# Side-chain recognition between an antibody Fv and a YHS domain-containing protein

The starting design is an antibody Fv modelled against a largely helical surface of a YHS domain-containing protein from Pseudomonadota. All structures and binding effects described here are inferred by computation, not observed in experiments.

Target sequence: MTGHFSLMTIILLFTSSALATEPLVYTGLRSNTALGGYDSVSYFESGQPAKGSAGHATEYNGATWRFANPENLARFKNDPQRYAPSYGGYCAWAVSQGYLAKGDPQHWAIRNERLYLNVNKSVHDQWLADPEGFILKANANWPRVLE

Starting design: VH: EVQLVQSGAEVKKPGASVKVSCKASGYTFTDYNMYWVRQAPGQGLEWIGEIILLFGRTNFNEKFKSRATLTVDTSTSTAYLELSSLRSEDTAVYYCARGDHMAYWGQGTLVTVSS VL: DIQMTQSPSSLSASVGDRVTITCKASQNIGILVAWFQQKPGKAPKGLIYSASKLHSGVPSRFSGSGSGTDFTLTISSLQPEDFATYYCQQTLSRPRTFGQGTKVEIK

The predicted pose of the binder on its target:
């Protein structure tokens, strides 16, 4: 009776944590700051990227978000799902391919009232040739691509 | 001008391997995916797989996964398909096509597998 | 795997006719379909991507429509150079499966 219980317990205890879920928000290696510290609201309100400051910051989805001014901070706090970039700020083209890469704050577009980022100019230009198609592919992969 | 120029026709025996090349020009090679497609005589198009150069990743049609290898040489802007354990049903024209909707295709490489 | 079924398998038409080719996906693929033209002895040529967007240099007589599972390629006024086989392809998931083709013959 006693020997059979030991085998079951040993098998369960040797299960290693081999799989890691990638963070919901891309922050890079050195910080917990989303979007490289750029203000996600500024894309909507002023039509271009702007650096945020630590003085205008909030927590959302496990990351720190920074804003250029208190009005943009207030807009984000009121509707963070609208203003946060799609796919956690990862490269939208990469997500469409089933992979993760950083989203660059300087390579951006707004489509259907949502912010998208890409890793570099070349990838961004490819994405712009068919944003609706790449969005549909990326939506099919998100959030499973994090697993 | 974007061009994909493939290697010449090949005749192989069953059980052999073939390596088809696809030399790209007129664009930045590492920025675009490369797809491979084949067409048996009188038949339709069959997707073999892809290499995503930005990430160094390959994805295959399961039918070919155990026998196909996709590689690139970035110094010569050349993509390669290698297919091993050839059978007569592998007789086909093999095409490379540049990703992003496959607007550009190579001219095709006829591989004939005969006993 | 997602299956793509084209209709008809072949058709004959006269220069100037409106030609319609359909493609049905075995599951919802949104707009993620492409269309290709292949002339005998030649590599395929991309015509349409994402259901309705024309590749650069494709004549405006070609158009595509549909979403979900049902897609259509239309040639509004068939020209002699449009004699070819046409293929649809789904681009949602791997493998990127093609339809079996539709051969268009000019009378």
């Amino acid at each position: 009776m006693t020997g059979h219980f030991s085998l079951m317990t040993i098998i369960l205890l040797f299960t290693s944590s081999a799989l890691a879920t990638e963070p919901l928000v891309y922050t890079g290696l050195r910080s917990n700051t989303a979007l490289g510290g750029y203000d996600s609201v500024s894309y909507f309100e002023s039509g271009q990227p702007a650096k945020g400051s630590a003085g205008h910051a909030t927590e959302y989805n496990g990351a720190t978000w920074r804003f250029a001014n208190p009005e943009n901070l207030a807009r984000f706090k009121n509707d963070p799902q609208r203003y946060a970039p799609s796919y956690g700020g990862y490269c939208a083209w990469a997500v469409s391919q089933g992979y993760l890469a950083k989203g660059d704050p300087q390579h951006w577009a707004i489509r259907n009232e949502r912010l998208y980022l890409n890793v570099n100019k070349s990838v961004h230009d490819q994405w712009l040739a068919d944003p609706e198609g790449f969005i549909l592919k990326a939506n099919a992969n998100w959030p499973r691509v994090l697993e | 001008e974007v061009q994909l120029v493939q290697s010449g026709a090949e005749v192989k025996k069953p059980g052999a391997s073939v390596k088809v090349s696809c030399k790209a020009s007129g664009y930045t090679f590492t920025d675009y995916n490369m797809y491979w497609v084949r067409q048996a005589p009188g038949q339709g198009l069959e997707w073999i797989g892809e290499i995503i150069l930005l990430f160094g990743r390959t994805n295959f049609n399961e039918k070919f996964k155990s026998r196909a290898t996709l590689t690139v040489d970035t110094s010569t802007s050349t993509a390669y398909l290698e297919l091993s354990s050839l059978r007569s049903e592998d007789t086909a024209v093999y095409y490379c096509a540049r990703g992003d909707h496959m607007a550009y295709w190579g001219q095709g490489t006829l591989v004939t597998v005969s006993s | 795997d997602i299956q793509m079924t084209q209709s008809p398998s072949s058709l004959s038409a006269s220069v100037g006719d409106r030609v319609t080719i359909t493609c049905k996906a075995s599951q919802n693929i949104g707009i993620l379909v492409a269309w290709f033209q292949q002339k005998p002895g030649k590599a395929p040529k991309g015509l349409i991507y994402s259901a309705s967007k024309l590749h650069s240099g494709v004549p405006s007589r070609f158009s595509g429509s549909g979403s979900g599972t049902d897609f259509t390629l239309t040639i509004s006024s068939l020209q002699p150079e449009d004699f070819a086989t046409y293929y649809c392809q789904q681009t949602l998931s791997r493998p990127r499966t093609f339809g079996q083709g539709t051969k268009v013959e000019i009378k």

Residues are numbered sequentially along each chain, not by an antibody convention. In CDR-H2, heavy-chain I52, L54 and F55 cover a hydrophobic patch around target W93 and Y99. In CDR-H1, heavy-chain D31, Y32 and N33 reach target S122, Q126 and Q97. Light-chain L32 rests against target G133, L136 and K137, while light-chain Y49, S50 and K53 gather around target D130. Each candidate is compared with the parent sequence, the best design so far.

## Candidate 1

With heavy-chain D31K and N33I, the design comes out far behind in the prediction. D31 hydrogen-bonds to target S122 and has a backbone hydrogen bond with Q126, whereas lysine only grazes them. Isoleucine retains the contact of N33 with target W93 but cannot reproduce its hydrogen bond to Q97. The pose shifts, and heavy-chain F55 leaves target Y99. The lost polar contacts are a plausible cause, although neither substitution is isolated.

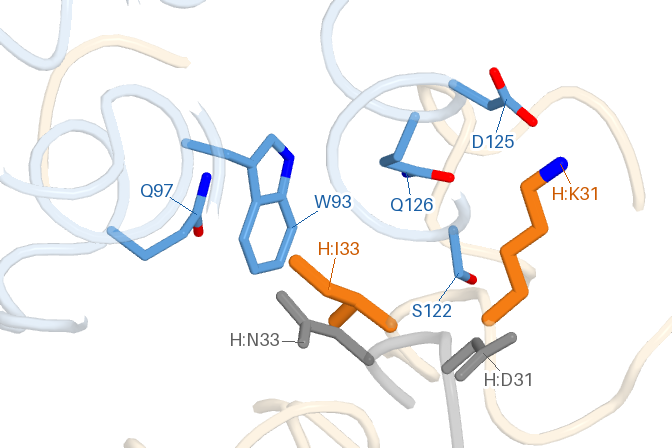
Heavy-chain D31K and N33I with target W93, Q97, S122 and Q126, showing old side chains in gray, new ones in orange and target residues in blue. In every panel, a dashed line is a polar contact in that particular model; the text goes by what most predictions agree on, which may be fewer bonds.

## Candidate 2

Heavy-chain Y32H and F55I put this candidate far behind. In the parent sequence, Y32 lies against target Q126, and F55 spans target W93, A94, Y99 and A101. A smaller, branched isoleucine may cover that patch poorly, but the variant cannot be placed reliably, so its contacts are unknown.

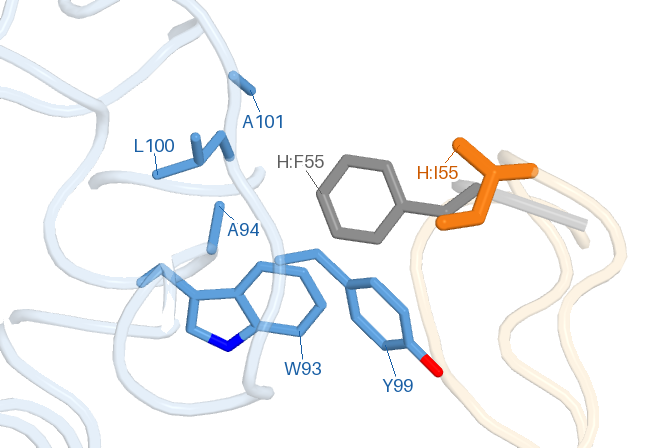
Heavy-chain F55I, with the variant laid onto the earlier pose, beside target W93, A94, Y99 and A101.

## Candidate 3

Combining heavy-chain G56D with light-chain T91S brings the design out ahead in the prediction, and both are carried forward. Heavy-chain position 56 has no lasting target contact before or after, and light-chain position 91 merely brushes target K137. Elsewhere, heavy-chain D100 gains a hydrogen bond to target Q97 and a salt bridge with K137, suggesting an indirect benefit through CDR-H3.

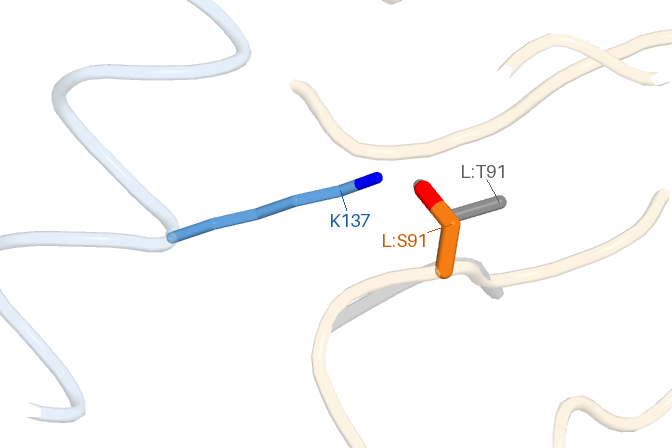
Light-chain T91S beside target K137.

## Candidate 4

Heavy-chain Y32S comes out about level, and the parent sequence stays. Serine gives up the ring's packing against target Q126, so that contact appears dispensable. This casts suspicion on F55I in candidate 2, without proving histidine harmless at position 32.

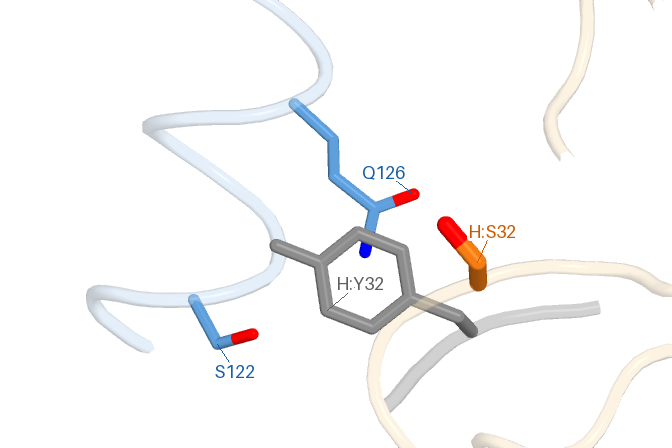
Heavy-chain Y32S with target S122 and Q126.

## Candidate 5

The prediction places heavy-chain D31G behind the parent sequence. The backbone hydrogen bond with target Q126 survives, but the packing and hydrogen bond to S122 disappear. The aspartate probably earns its place as an acceptor for that serine's hydroxyl.

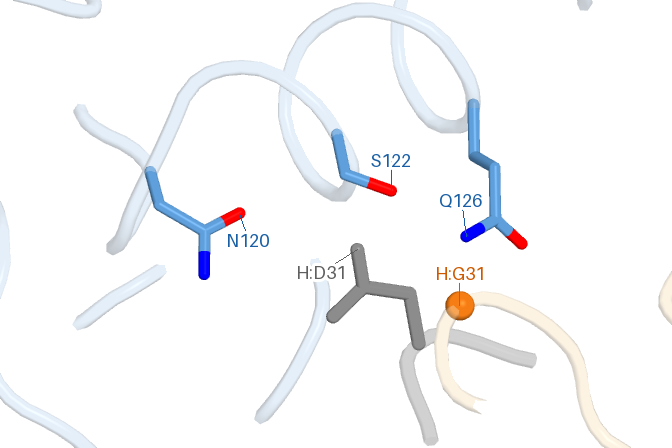
Heavy-chain D31G with target N120, S122 and Q126.

## Candidate 6

Heavy-chain N33L, M34I and H101P together come out ahead and enter the parent sequence. N33 packs against target W93 and hydrogen-bonds to Q97, while leucine here only skims Q97. Proline gives up the histidine's hydrogen bond and packing with target D130, and position 34 has no persistent contact in either form.

These losses do not explain the gain. However, light-chain R96 no longer lies close to target K137, which may relieve repulsion between positive charges. No single substitution can take the credit.

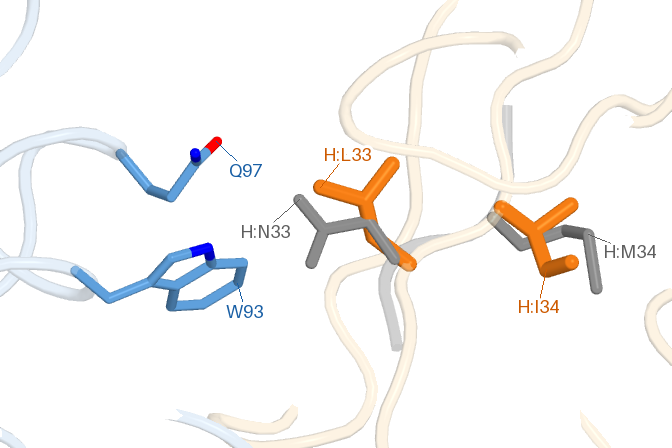
Heavy-chain N33L and M34I with target W93 and Q97.

## Candidate 7

Light-chain I31V and S93D leave the design behind in the prediction. I31, in CDR-L1, lies against target E132 and L136, but valine, one carbon smaller, scarcely reaches L136. Position 93 holds no stable contact as either residue. Reduced packing is the visible explanation, though the added negative charge may also matter.

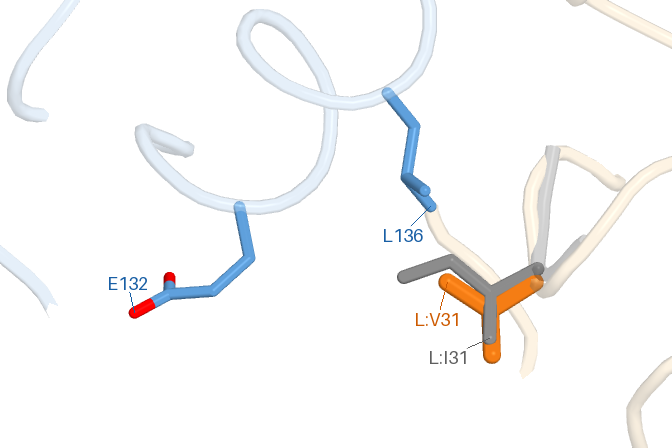
Light-chain I31V with target E132 and L136.

## Candidate 8

A candidate bearing heavy-chain L54V with light-chain G30Y and V33L comes out far behind. Valine at position 54 keeps the leucine's contact with target V123 but loses W93. Tyrosine packs against target L136, which glycine only grazes, and light-chain position 33 stays out of steady contact. The added packing evidently fails to offset the combination's costs.

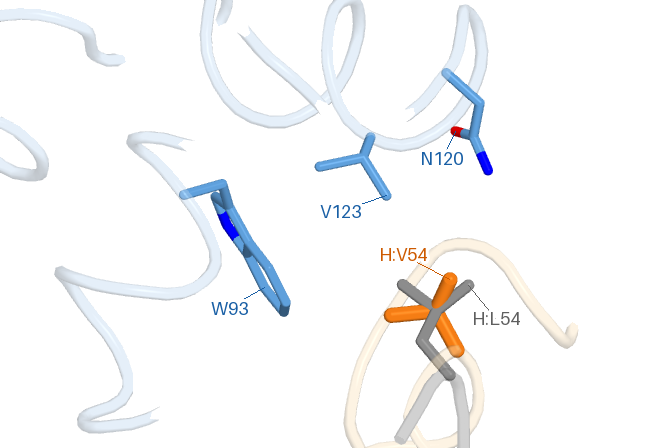
Heavy-chain L54V with target W93, N120 and V123.

## Candidate 9

Heavy-chain L54V and light-chain G30Y, without V33L, come out behind the parent sequence. Again valine loses target W93 and tyrosine packs against target L136; heavy-chain F55 also loses target Y99. The milder setback suggests that V33L adds a cost in candidate 8, perhaps through packing within the Fv. The effects of the other two substitutions remain entangled.

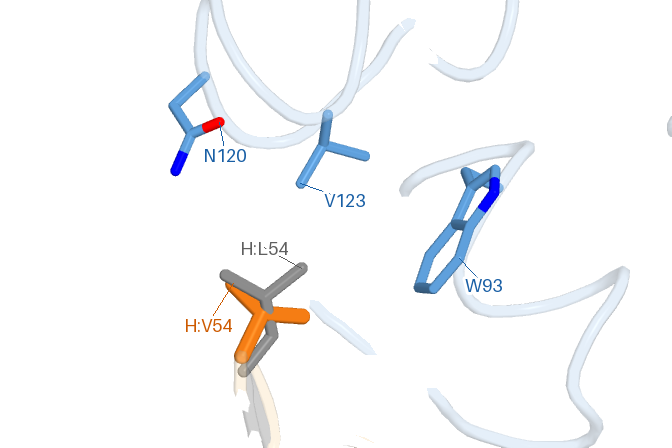
Heavy-chain L54V in this candidate, beside target W93, N120 and V123.

## Candidate 10

Heavy-chain L53K moves ahead in the prediction and is carried forward. Neither leucine nor lysine steadily touches the target. Elsewhere, heavy-chain D31 gains a hydrogen bond to target N120, heavy-chain F55 reaches target V119, and light-chain R94 hydrogen-bonds to target Y99. Heavy-chain L54 loses target W93, so that contact is apparently not essential. Lysine may let the neighboring loops settle more favorably.

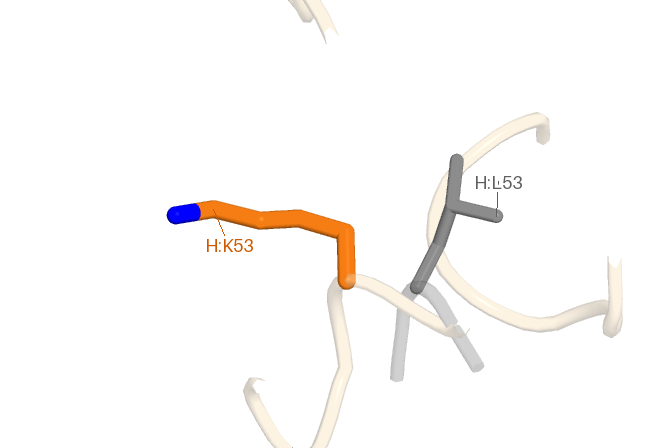
Heavy-chain L53K, with no target residue near enough to be drawn.

## Candidate 11

With heavy-chain E50I, I52F and D100E, the design falls far behind. Position 50 grazes target Y99 before and after. Phenylalanine at 52 keeps target W93 but loses Y99, while glutamate preserves the aspartate's contacts with target Q97, F134 and K137.

Light-chain R94 gains a hydrogen bond to target Q97, but those from heavy-chain D31 to target N120 and heavy-chain N59 to target Y99 vanish. Light-chain R96 also approaches target K137 again. The cost may be spread across these disturbances.

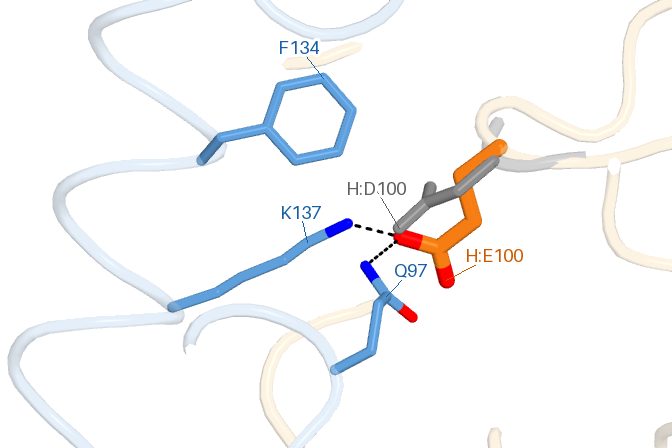
Heavy-chain D100E with target Q97, F134 and K137.

## Candidate 12

Light-chain R96K finishes roughly even with the parent sequence and is not adopted. This CDR-L3 arginine only brushes target Q97, and lysine makes no lasting contact, so there seems little to lose.

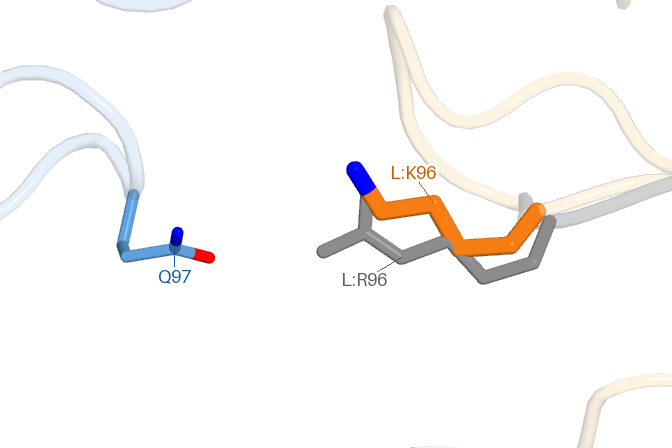
Light-chain R96K beside target Q97.

## Candidate 13

Light-chain R96W leaves the prediction essentially unchanged, and the parent sequence stands. A glancing contact with target Q97 gives way to one with K137. Heavy-chain L33 gains packing against target Q97, while light-chain R94 loses its hydrogen bond to target Y99. Position 96 apparently does not need a positive charge.

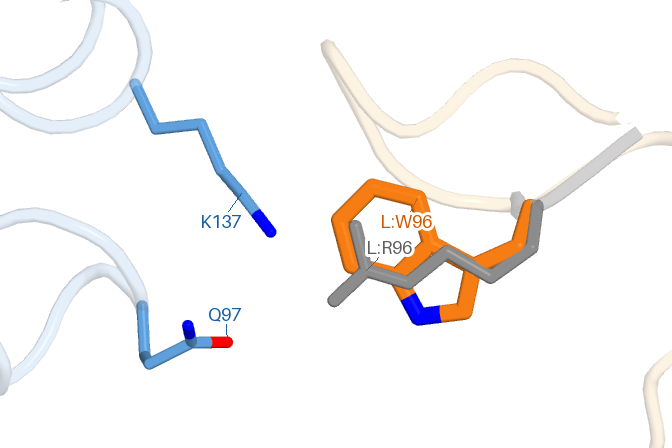
Light-chain R96W with target Q97 and K137.

## Candidate 14

Heavy-chain L33G comes out behind. In the current parent sequence the leucine rests against target W93, and glycine has no side chain to do so. Lost hydrophobic contact with the indole ring is a likely cause, possibly compounded by a more flexible loop.

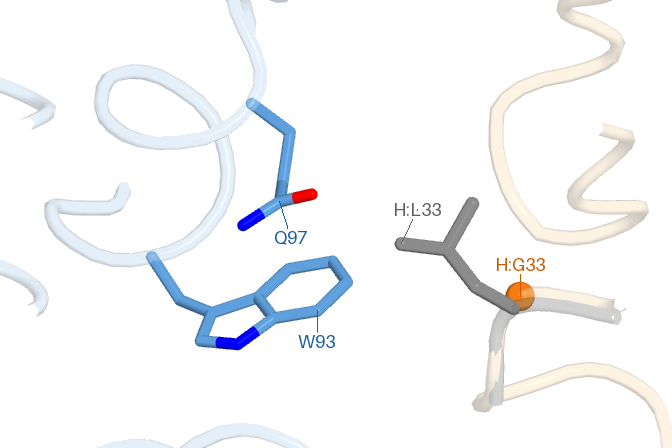
Heavy-chain L33G with target W93 and Q97.

## Candidate 15

Pairing heavy-chain D31E with light-chain R96I gives a near tie, and neither is retained. Glutamate keeps the contacts with target S122 and Q126 but loses the hydrogen bond to N120. Isoleucine drops the arginine's faint contact with target Q97. Again heavy-chain L33 gains target Q97 and light-chain R94 loses target Y99. Either carboxylate seems able to serve at position 31.

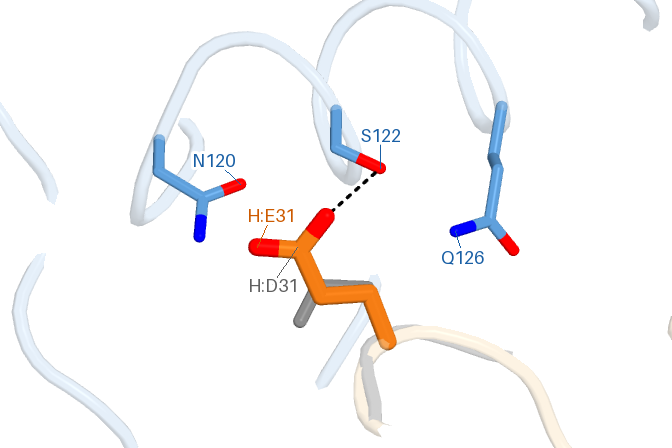
Heavy-chain D31E with target N120, S122 and Q126.

## Candidate 16

The prediction puts heavy-chain G99R with D100Y behind the parent sequence. Glycine grazes target Q126, while arginine finds no steady partner. Tyrosine packs against target W93 and F134 and hydrogen-bonds to Q97 and K137, but it forfeits the aspartate's salt bridge. Light-chain R96 moves near target K137, and heavy-chain I52 loses target Y99. Extra aromatic contact may be a poor exchange for charge pairing.

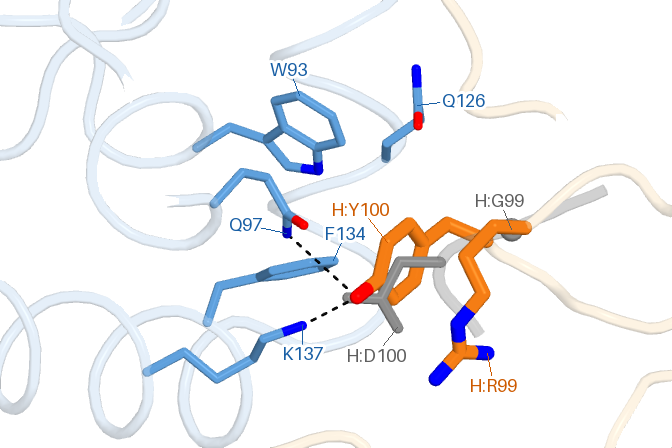
Heavy-chain G99R and D100Y with target W93, Q97, Q126, F134 and K137.

## Candidate 17

Heavy-chain T28I and D100G come out behind in the prediction. Position 28 only skims target S122 in either form, whereas glycine at 100 loses target Q97, F134 and K137. Once more light-chain R96 nears target K137 and heavy-chain I52 leaves target Y99. The missing carboxylate is a plausible cause, though its removal is not tested alone.

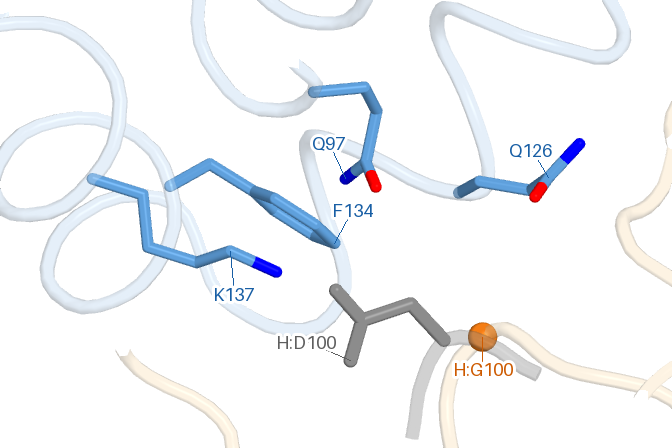
Heavy-chain D100G with target Q97, Q126, F134 and K137.

## What this target wants from a binder

Candidate 10 is the best design, far ahead of the start in the prediction and with a confidently modelled interface. It carries heavy-chain N33L, M34I, L53K, G56D and H101P, plus light-chain T91S.

Final design: VH: EVQLVQSGAEVKKPGASVKVSCKASGYTFTDYLIYWVRQAPGQGLEWIGEIIKLFDRTNFNEKFKSRATLTVDTSTSTAYLELSSLRSEDTAVYYCARGDPMAYWGQGTLVTVSS VL: DIQMTQSPSSLSASVGDRVTITCKASQNIGILVAWFQQKPGKAPKGLIYSASKLHSGVPSRFSGSGSGTDFTLTISSLQPEDFATYYCQQSLSRPRTFGQGTKVEIK

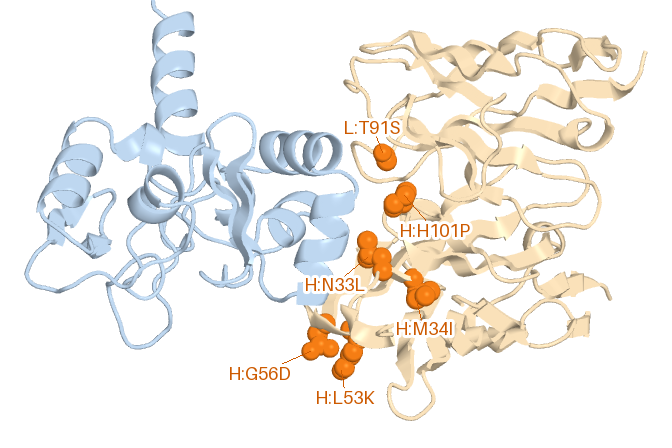
The final complex, with the target in pale blue, the binder in pale orange and side chains that differ from the start as orange spheres.

The predictions favor hydrophobic cover for target W93 and Y99, supplied by an aromatic ring at heavy-chain 55 and aliphatic side chains at heavy-chain 33 and 52. They also favor a carboxylate at heavy-chain 31 facing target S122, and aspartate at heavy-chain 100 pairing with target Q97 and K137. Light-chain I31 and L32 provide nonpolar bulk against target L136. Light-chain S50 and K53 offer a hydroxyl and a positive charge to target D130, although neither is varied.

Heavy-chain 32 and light-chain 96 tolerate some change, and positions outside direct contact can matter, as lysine at heavy-chain 53 shows. The predictions argue against glycine at heavy-chain 31 or 33. They also disfavor combinations that shorten heavy-chain 54 or light-chain 31, remove packing from target Y99, or bring a positive charge close to target K137.